The target is a transcriptional regulator of the Fur family from Oxalobacter, or possibly one domain of it. The site is largely helical, bordered by strands and loops, and mixes nonpolar side chains with charged ones.

Target sequence: MNRSSQYQTRHRKTLFSYLESLSGKHVTASDIHHHFQQLGISIGMSTIYRHLERMIDEGLVNQYLLDKTDAACFEYVGSHQEDEKTSCFHFKCESCGKLIHLHCDELGLIQDHLLKKHGLDINSLRTVLYGSCTQCMNSSHR

Starting minibinder, 66 residues: GPESEAELRAFMARVFVEYRRFLERAKRRGDEALVRELRDVFDRIIDGEGDNEYLFRELLRLAERL

Predicted structure:
């Protein structure tokens, strides 16, 4: 009897639904565990990481690293388009804290240039551009 | 205890970050044996099968082959 496989299928569906419902928001593995606890579903951290690993390999979830934290954040991205894969960098607004997904061909060209001309392979998972978004630059004072 | 659980969670989070980085590099090289070795060590860490300090050092040692 393969009961652990049956539980893994249910846990995977619950995890997938949760990440999909977040619509581009980032969560940690601890946040995911907390969500399962709120649903009254027992799940171990090892099971969470195994499902995240498979979802990343399948292209359904992206992993992101922010600042000097050792913890990754995860985001549902669905099916990949090749164009979307070529410019996978982040921008963080220092005013409002919003993390923005950059789909920018020019950054992909810069990445290629650094590799070909300077022998430097940018780690896009650890690359974040910091600044101010236009909403924060144009905020009303009312 | 809660303090031991928090320390284990922090360790697992750090290991996952390094493991994914090494795994992706091994995959890009087409090194299927290294991919399997990295996965095996990672699995032992998150399942709590052995000494975490030793296993993390094994993960880093495998990464030297990259």
């Amino acid at each position: 009897m393969n009961r652990s496989s049956q539980y893994q299928t249910r846990h995977r569906k619950t995890l997938f639904s949760y990440l999909e419902s977040l619509s581009g928001k980032h969560v940690t593995a601890s946040d995911i565990h907390h969500h399962f606890q709120q649903l009254g579903i027992s799940i171990g951290m090892s099971t969470i990481y195994r499902h995240l690993e498979r979802m990343i390999d399948e292209g359904l979830v992206n992993q992101y690293l922010l600042d000097k934290t050792d913890a990754a954040c995860f985001e549902y991205v669905g099916s990949h388009q090749e164009d979307e894969k070529t410019s996978c960098f982040h921008f963080k607004c220092e005013s409002c804290g919003k993390l923005i997904h950059l789909h920018c061909d020019e950054l992909g060209l810069i990445q290629d240039h650094l590799l070909k001309k300077h022998g430097l392979d940018i780690n896009s998972l650890r690359t974040v551009l910091y600044g101010s978004c236009t909403q924060c630059m144009n905020s009303s004072h009312r | 205890g809660p303090e031991s659980e928090a320390e284990l969670r922090a360790f697992m989070a750090r290991v996952f970050v390094e493991y994914r980085r090494f795994l992706e590099r091994a995959k890009r090289r087409g090194d299927e044996a290294l991919v399997r070795e990295l996965r095996d060590v990672f699995d032992r860490i998150i399942d709590g099968e052995g000494d975490n300090e030793y296993l993390f050092r094994e993960l880093l040692r495998l990464a030297e082959r990259l």

The binder's first helix lies across the target's Met45, Tyr49, Glu53, Ile56, Gln63 and Phe74, while its second meets Ser46, Arg50 and Asp57. All structures and binding effects described here come from computation, not measurement. Each mutant is made from, and compared with, the best design so far, called the template. Mutations always refer to binder residues.

## Mutant 1: position 24

Methionine in place of Glu24 is a predicted loss. The mutation removes a negative charge near the target's Asp57, which might seem helpful, but methionine finds no lasting contact. The binder's Lys27 and Arg39 also lose their salt bridges to Asp57, which may outweigh any relief from repulsion.

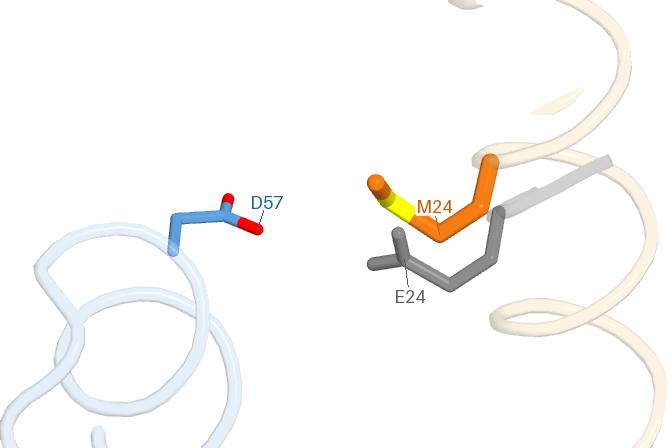
Methionine in place of Glu24 near target Asp57, with the old side chain gray, the new one orange and target residues blue. Dashes in these pictures mark polar contacts in a single prediction; some don't hold up in repeat predictions, and the text doesn't count them.

## Mutant 2: positions 13, 21, 43 and 46

Modelling tyrosine in place of Ala13, glutamine in place of Arg21, tryptophan in place of Asp43 and glycine in place of Ile46 suggests much poorer binding. Tyr13 adds a hydrogen bond to the target's Asp70 backbone. However, Trp43 gives up a salt bridge to target Arg50, and Gly46, lacking a side chain, only grazes Ser46 and Arg50. These losses may dominate, though none is isolated.

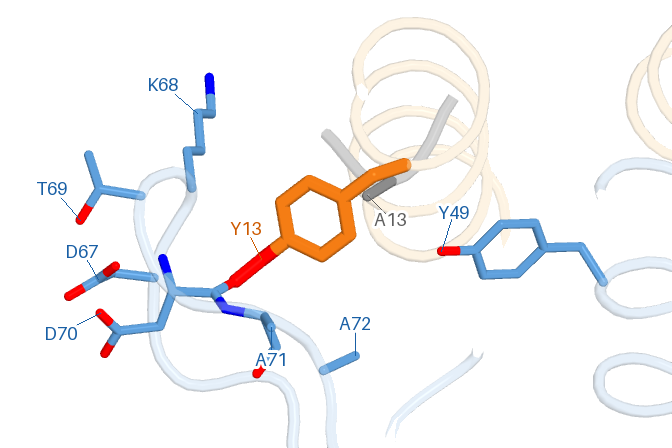
Tyrosine in place of Ala13, beside target Asp70, Ala71 and Ala72.

## Mutant 3: positions 12, 13, 16 and 46

Taken together, isoleucine in place of Met12, leucine in place of Ala13, serine in place of Phe16 and alanine in place of Ile46 appear to disfavor predicted binding strongly. The binder cannot be placed reliably. In the template, Phe16 rests against the target's Tyr49, Glu53, Ile56, Gln63 and Phe74, a broad surface that a small, polar serine is unlikely to cover.

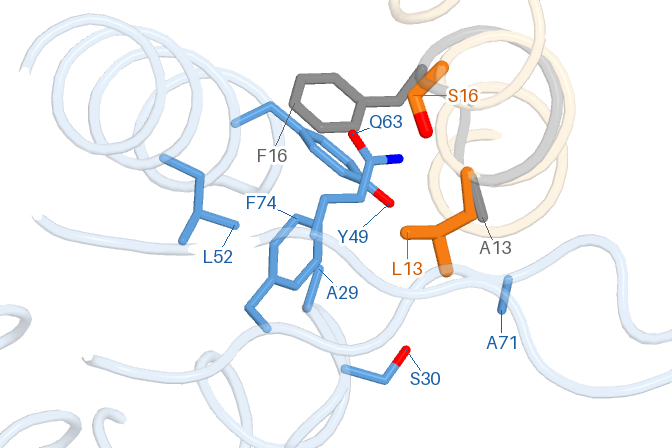
Serine in place of Phe16 and leucine in place of Ala13, overlaid on the template's pose near target Tyr49, Ala71 and Phe74.

## Mutant 4: positions 9, 20, 21 and 43

Leucine in place of Arg9, tyrosine in place of Arg20, lysine in place of Arg21 and tyrosine in place of Asp43 are a large predicted loss for binding. No dependable complex emerges. The new residues cannot reproduce the template's side-chain hydrogen bond from Arg9 to target His33, or its salt bridges from Arg20 to target Asp57 and from Asp43 to target Arg50.

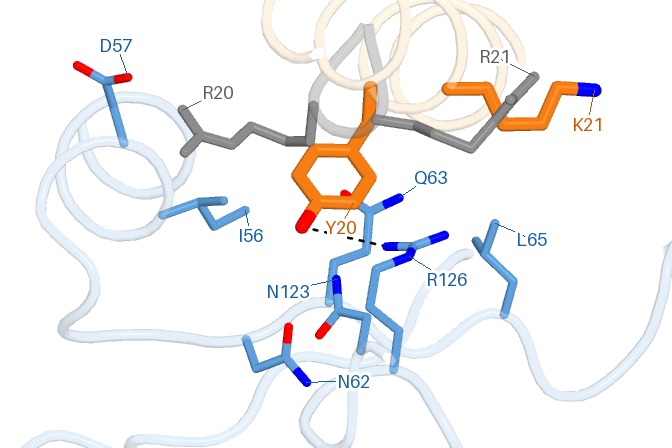
Tyrosine in place of Arg20 and lysine in place of Arg21, near target Ile56, Asp57, Gln63 and Leu65.

## Mutant 5: positions 9, 21, 25 and 46

With alanine in place of Arg9, proline in place of Arg21, glutamate in place of Arg25 and leucine in place of Ile46, the binder's predicted hold is looser. Leu46 adds contact with the target's Tyr49, but Ala9 loses the hydrogen bond to His33. Positions 21 and 25 stay clear of the target, although proline, lacking a backbone NH, may disturb the first helix.

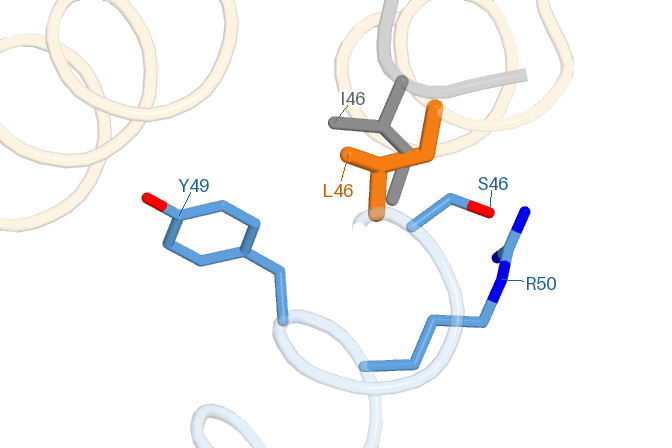
Leucine in place of Ile46, with target Ser46, Tyr49 and Arg50.

## Mutant 6: positions 16, 17, 27 and 47

For lysine in place of Phe16, glutamine in place of Val17, asparagine in place of Lys27 and glutamate in place of Asp47, the computed verdict is a heavy loss. The binder's position becomes uncertain. Polar groups replace the ring that lay against the target's Tyr49 and Phe74 and the valine that met Leu65 and Ala72, and burying them is probably costly.

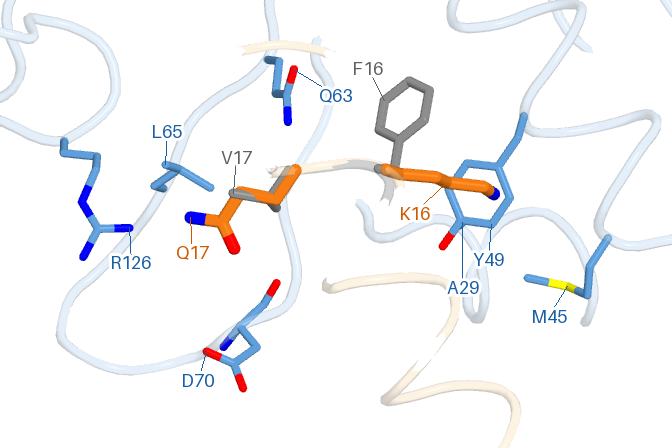
Lysine in place of Phe16 and glutamine in place of Val17, overlaid on the template's pose near target Tyr49, Gln63 and Leu65.

## Mutant 7: position 46

Modelling leucine in place of Ile46 alone suggests better binding. Leucine retains contact with the target's Ser46 and Arg50, reaches Tyr49, and forms a backbone hydrogen bond with Ser46. Branching one carbon farther from the backbone, it probably fits this surface better, even though the binder's Asp43 loses its salt bridge to Arg50. The loss in mutant 5 thus likely came from the accompanying mutations. This mutant becomes the template.

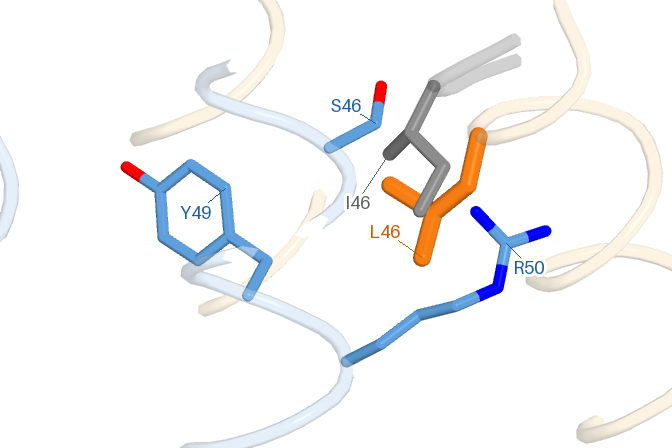
Leucine in place of Ile46, beside target Ser46, Tyr49 and Arg50.

## Mutant 8: positions 9, 16, 19 and 25

In combination, lysine in place of Arg9, leucine in place of Phe16, phenylalanine in place of Tyr19 and phenylalanine in place of Arg25 appear highly unfavorable for computed binding. Leu16 no longer reaches the target's Ile56, Phe19 lacks the hydroxyl that bonded to Glu53, and Lys9 exchanges His33 and Met45 for a hydrogen bond to Ser30. Individually modest losses may be adding up.

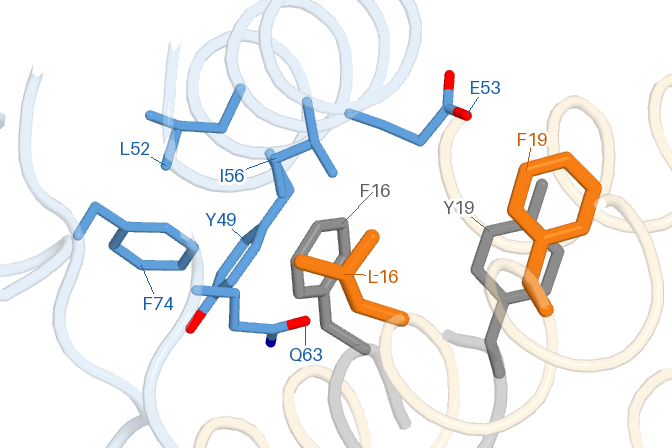
Leucine in place of Phe16 and phenylalanine in place of Tyr19, near target Tyr49, Glu53, Ile56 and Phe74.

## Mutant 9: position 46

Alanine in place of Leu46 is a large predicted loss for binding. Alanine still touches the target's Ser46 and Tyr49, but Arg50 is out of reach and the backbone hydrogen bond disappears. This single mutation suggests that the position needs enough nonpolar bulk to span the surface.

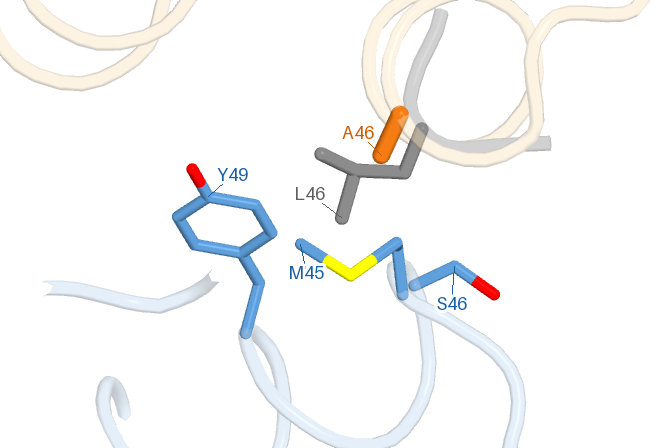
Alanine in place of Leu46, with the template overlaid on the new pose near target Met45, Ser46 and Tyr49.

## Mutant 10: position 8

With tyrosine in place of Leu8, the predicted hold is neither tighter nor looser. The ring reaches the target's Met45, which leucine did not, but the binder's Met12 loses Met45 and Ser46, and Leu46 loses its backbone hydrogen bond. The changes seem to cancel, and the template stays unchanged.

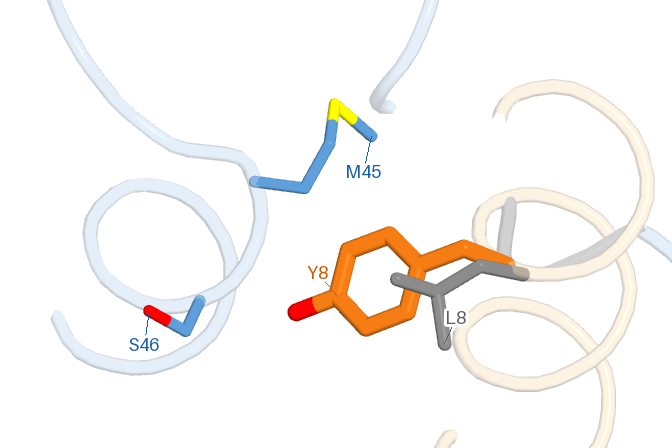
Tyrosine in place of Leu8, near target Met45 and Ser46.

## Mutant 11: position 42

For lysine in place of Phe42, the computed verdict is a large loss. Lysine keeps phenylalanine's contact with the target's Glu53 and adds a salt bridge, while binder Leu46 loses its backbone hydrogen bond. The charge pair apparently cannot replace the ring, which may also help support the binder's helices.

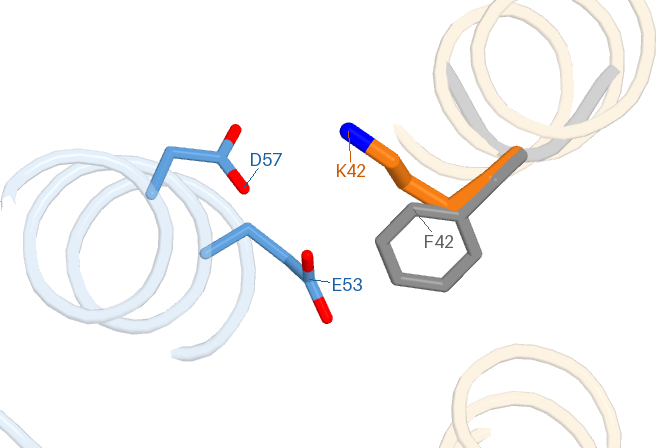
Lysine in place of Phe42, with the template overlaid on the new pose near target Glu53 and Asp57.

## Mutant 12: positions 14, 20, 46 and 47

Modelling methionine in place of Arg14 and glutamine in place of each of Arg20, Leu46 and Asp47 suggests far poorer binding. No trustworthy arrangement is found. Neutral glutamines cannot keep the salt bridges from Arg20 to target Asp57 and from Asp47 to target Arg50, and the nonpolar leucine becomes polar. Any of these could contribute.

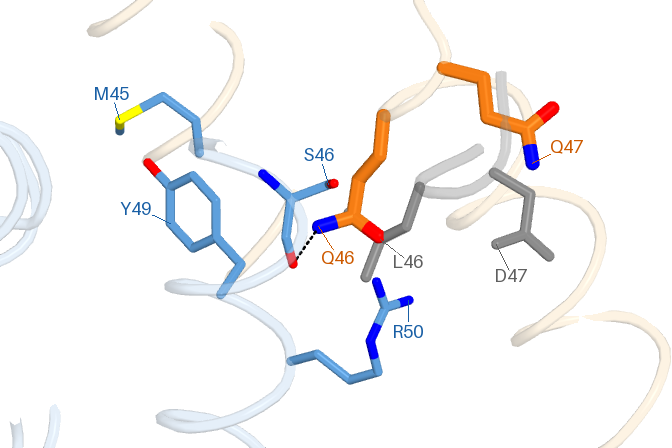
Glutamine in place of Leu46 and of Asp47, near target Ser46, Tyr49 and Arg50.

## Mutant 13: position 39

Taken on its own, leucine in place of Arg39 appears to disfavor predicted binding sharply. Arginine forms a salt bridge with the target's Asp57, whereas leucine merely brushes Glu53. The binder's Arg20 gains a salt bridge to Glu53 without rescuing the design, so a long, positive side chain at position 39 seems important.

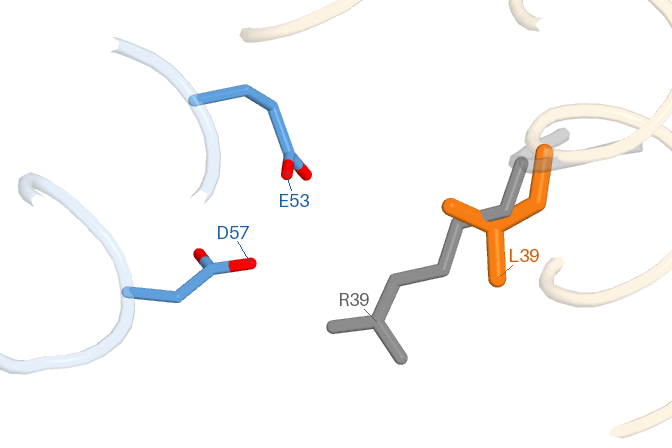
Leucine in place of Arg39, near target Glu53 and Asp57.

## Mutant 14: positions 9, 16, 17 and 46

Tyrosine in place of Arg9, methionine in place of Phe16, lysine in place of Val17 and glutamate in place of Leu46 are a severe predicted loss for binding. The complex is too uncertain to read new contacts from it. Charges now replace the nonpolar residues that met the target's Leu65 and Tyr49, and the ring at position 16 is gone, all plausible liabilities.

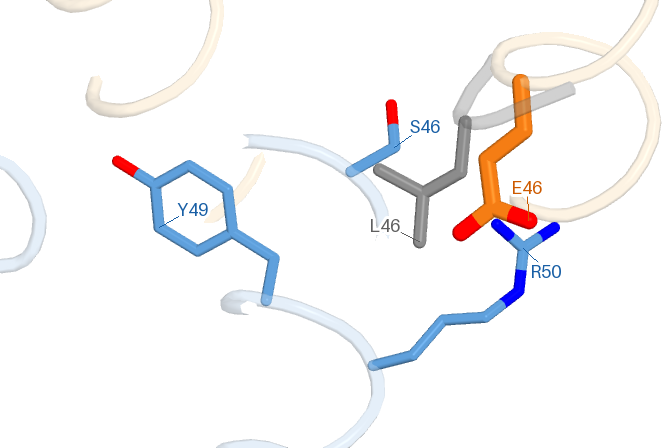
Glutamate in place of Leu46, overlaid on the template's pose near target Ser46, Tyr49 and Arg50.

## Mutant 15: positions 9, 15, 16 and 32

With histidine in place of Arg9, alanine in place of Val15, tyrosine in place of Phe16 and alanine in place of Glu32, the expected hold is looser. Tyr16 gains a hydrogen bond to the target's Gln63 and contact with Ala72, but leaves Glu53 and Ile56. His9 touches target His33 without arginine's hydrogen bond. Neither alanine meets the target, so any effect of theirs is presumably indirect.

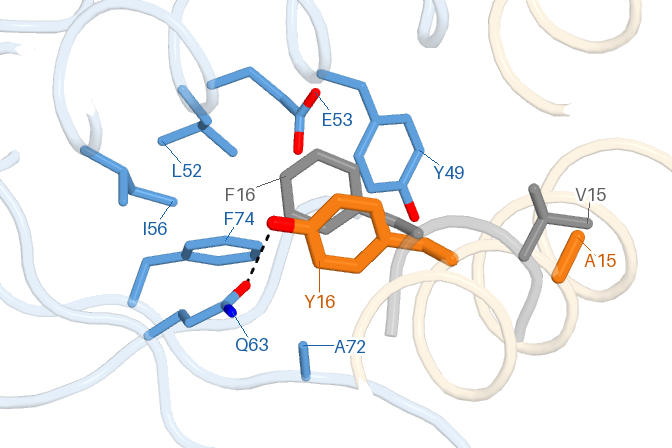
Tyrosine in place of Phe16 and alanine in place of Val15, with target Tyr49, Gln63, Ala72 and Phe74.

## Mutant 16: positions 9, 39, 42 and 54

For histidine in place of Arg9, lysine in place of Arg39, tryptophan in place of Phe42 and aspartate in place of Tyr54, the computed verdict is a loss. Trp42 meets the target's Tyr49 and hydrogen-bonds to Glu53, while His9 bonds to Ser30 instead of His33. The shorter Lys39, though positive, loses the salt bridge to target Asp57, a likely cost given mutant 13. Position 54 lies off the interface.

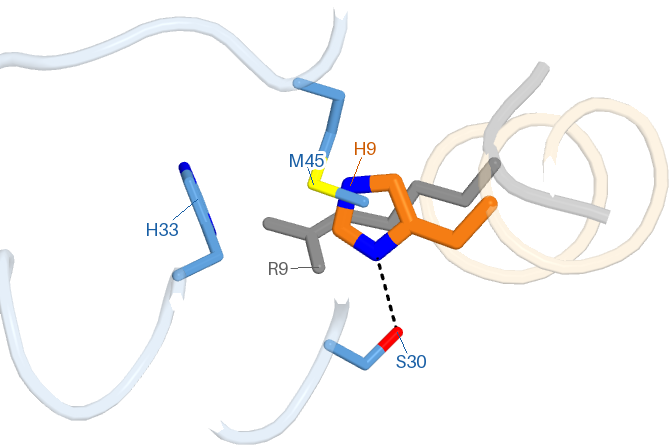
Histidine in place of Arg9, near target Ser30, His33 and Met45.

## Mutant 17: positions 8, 9, 16 and 42

Modelling tyrosine in place of Leu8, glutamate in place of Arg9, and tryptophan in place of both Phe16 and Phe42 suggests better binding. Trp16 keeps phenylalanine's contacts with the target's Tyr49, Glu53, Ile56 and Phe74 while hydrogen-bonding to Gln63. Trp42 adds contact with Tyr49 and a hydrogen bond to Glu53. Tryptophan, a broad ring bearing an NH donor, seems well suited to this partly polar surface. Glu9 bonds to target Ser30 as well as His33, and Tyr8 takes over Met45 from the binder's Met12. No single mutation can be credited, and all four pass into the new template.

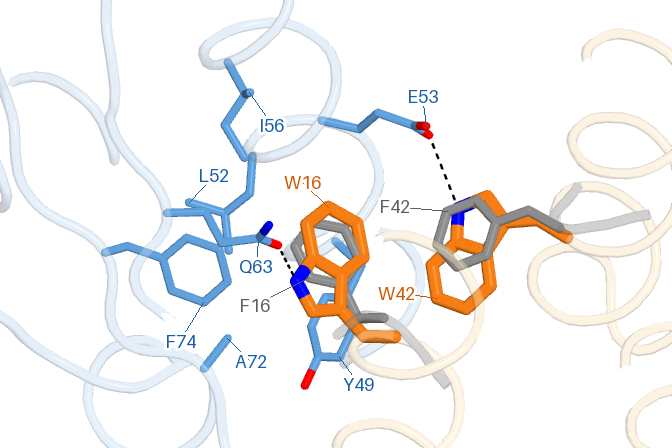
Tryptophan in place of Phe16 and of Phe42, with target Tyr49, Glu53, Ile56, Gln63 and Phe74.

## Mutant 18: positions 9, 20, 27 and 39

Taken together, proline in place of Glu9, phenylalanine in place of Arg20, tyrosine in place of Lys27 and glutamate in place of Arg39 appear to disfavor predicted binding greatly. The binder has no reliable placement. The arginines that paired with the target's Glu53 and Asp57 are gone, and Glu39 would probably repel Asp57. Proline also cannot make glutamate's hydrogen bonds to target Ser30 and His33.

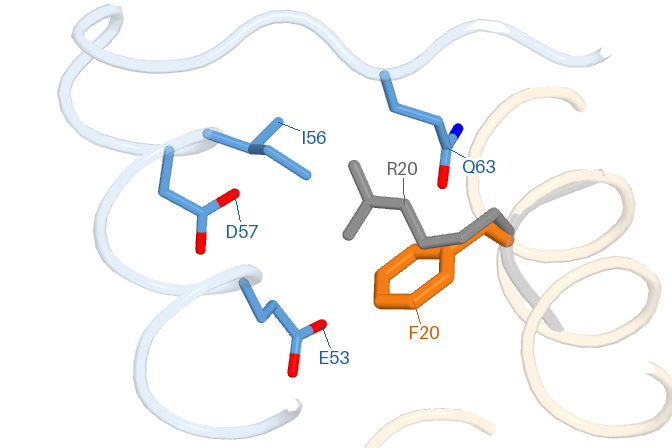
Phenylalanine in place of Arg20, overlaid on the template's pose near target Glu53, Ile56, Asp57 and Gln63.

## Mutant 19: positions 12, 16, 39 and 42

Phenylalanine in place of Met12, arginine in place of Trp16, lysine in place of Arg39 and tyrosine in place of Trp42 are a large predicted loss for binding. The binder adopts a different pose. Arg16 forms a salt bridge with the target's Glu53 but abandons Tyr49 and Phe74, Tyr42 moves to Asp57, and Lys39 again finds no partner. Phe12 reaches target Arg50 and Glu53, apparently without making up the difference.

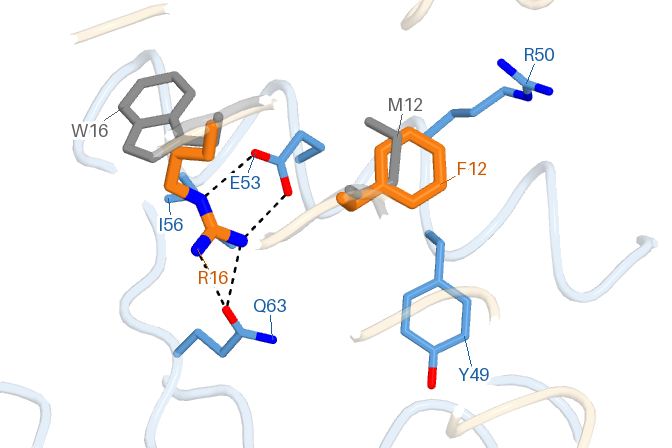
Arginine in place of Trp16 and phenylalanine in place of Met12, with the template overlaid on the new pose near target Tyr49, Arg50 and Glu53.

## The resulting design

The best design is mutant 17, which carries Tyr8, Glu9, Trp16, Trp42 and the earlier Leu46. Its interface is modelled with confidence, and its predicted binding is far better than that of the starting binder.

Final sequence: GPESEAEYEAFMARVWVEYRRFLERAKRRGDEALVRELRDVWDRILDGEGDNEYLFRELLRLAERL

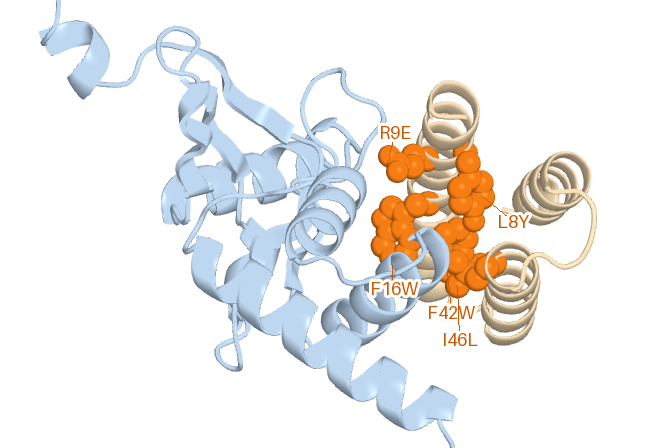
The final complex, with the target pale blue, the binder pale orange and side chains that differ from the start as orange spheres.

The predictions favor large aromatic residues at binder positions 16 and 42, around the target's Tyr49, with tryptophans that also hydrogen-bond to Gln63 and Glu53 in the best combination. Position 46 prefers leucine against target Ser46 and Arg50, and position 39 prefers arginine paired with Asp57. Support is less direct for the binder's Tyr19 and Arg20 at Glu53, Asp47 at Arg50, and Glu9 at Ser30 and His33, since none is tested alone. Position 8 accepts leucine or tyrosine.

The predictions argue against shrinking position 46, trading the rings at 16 or 42 for charged side chains, or giving up Arg39. They also caution that a new salt bridge, or the removal of an apparent repulsion, need not improve binding when existing contacts are lost with it.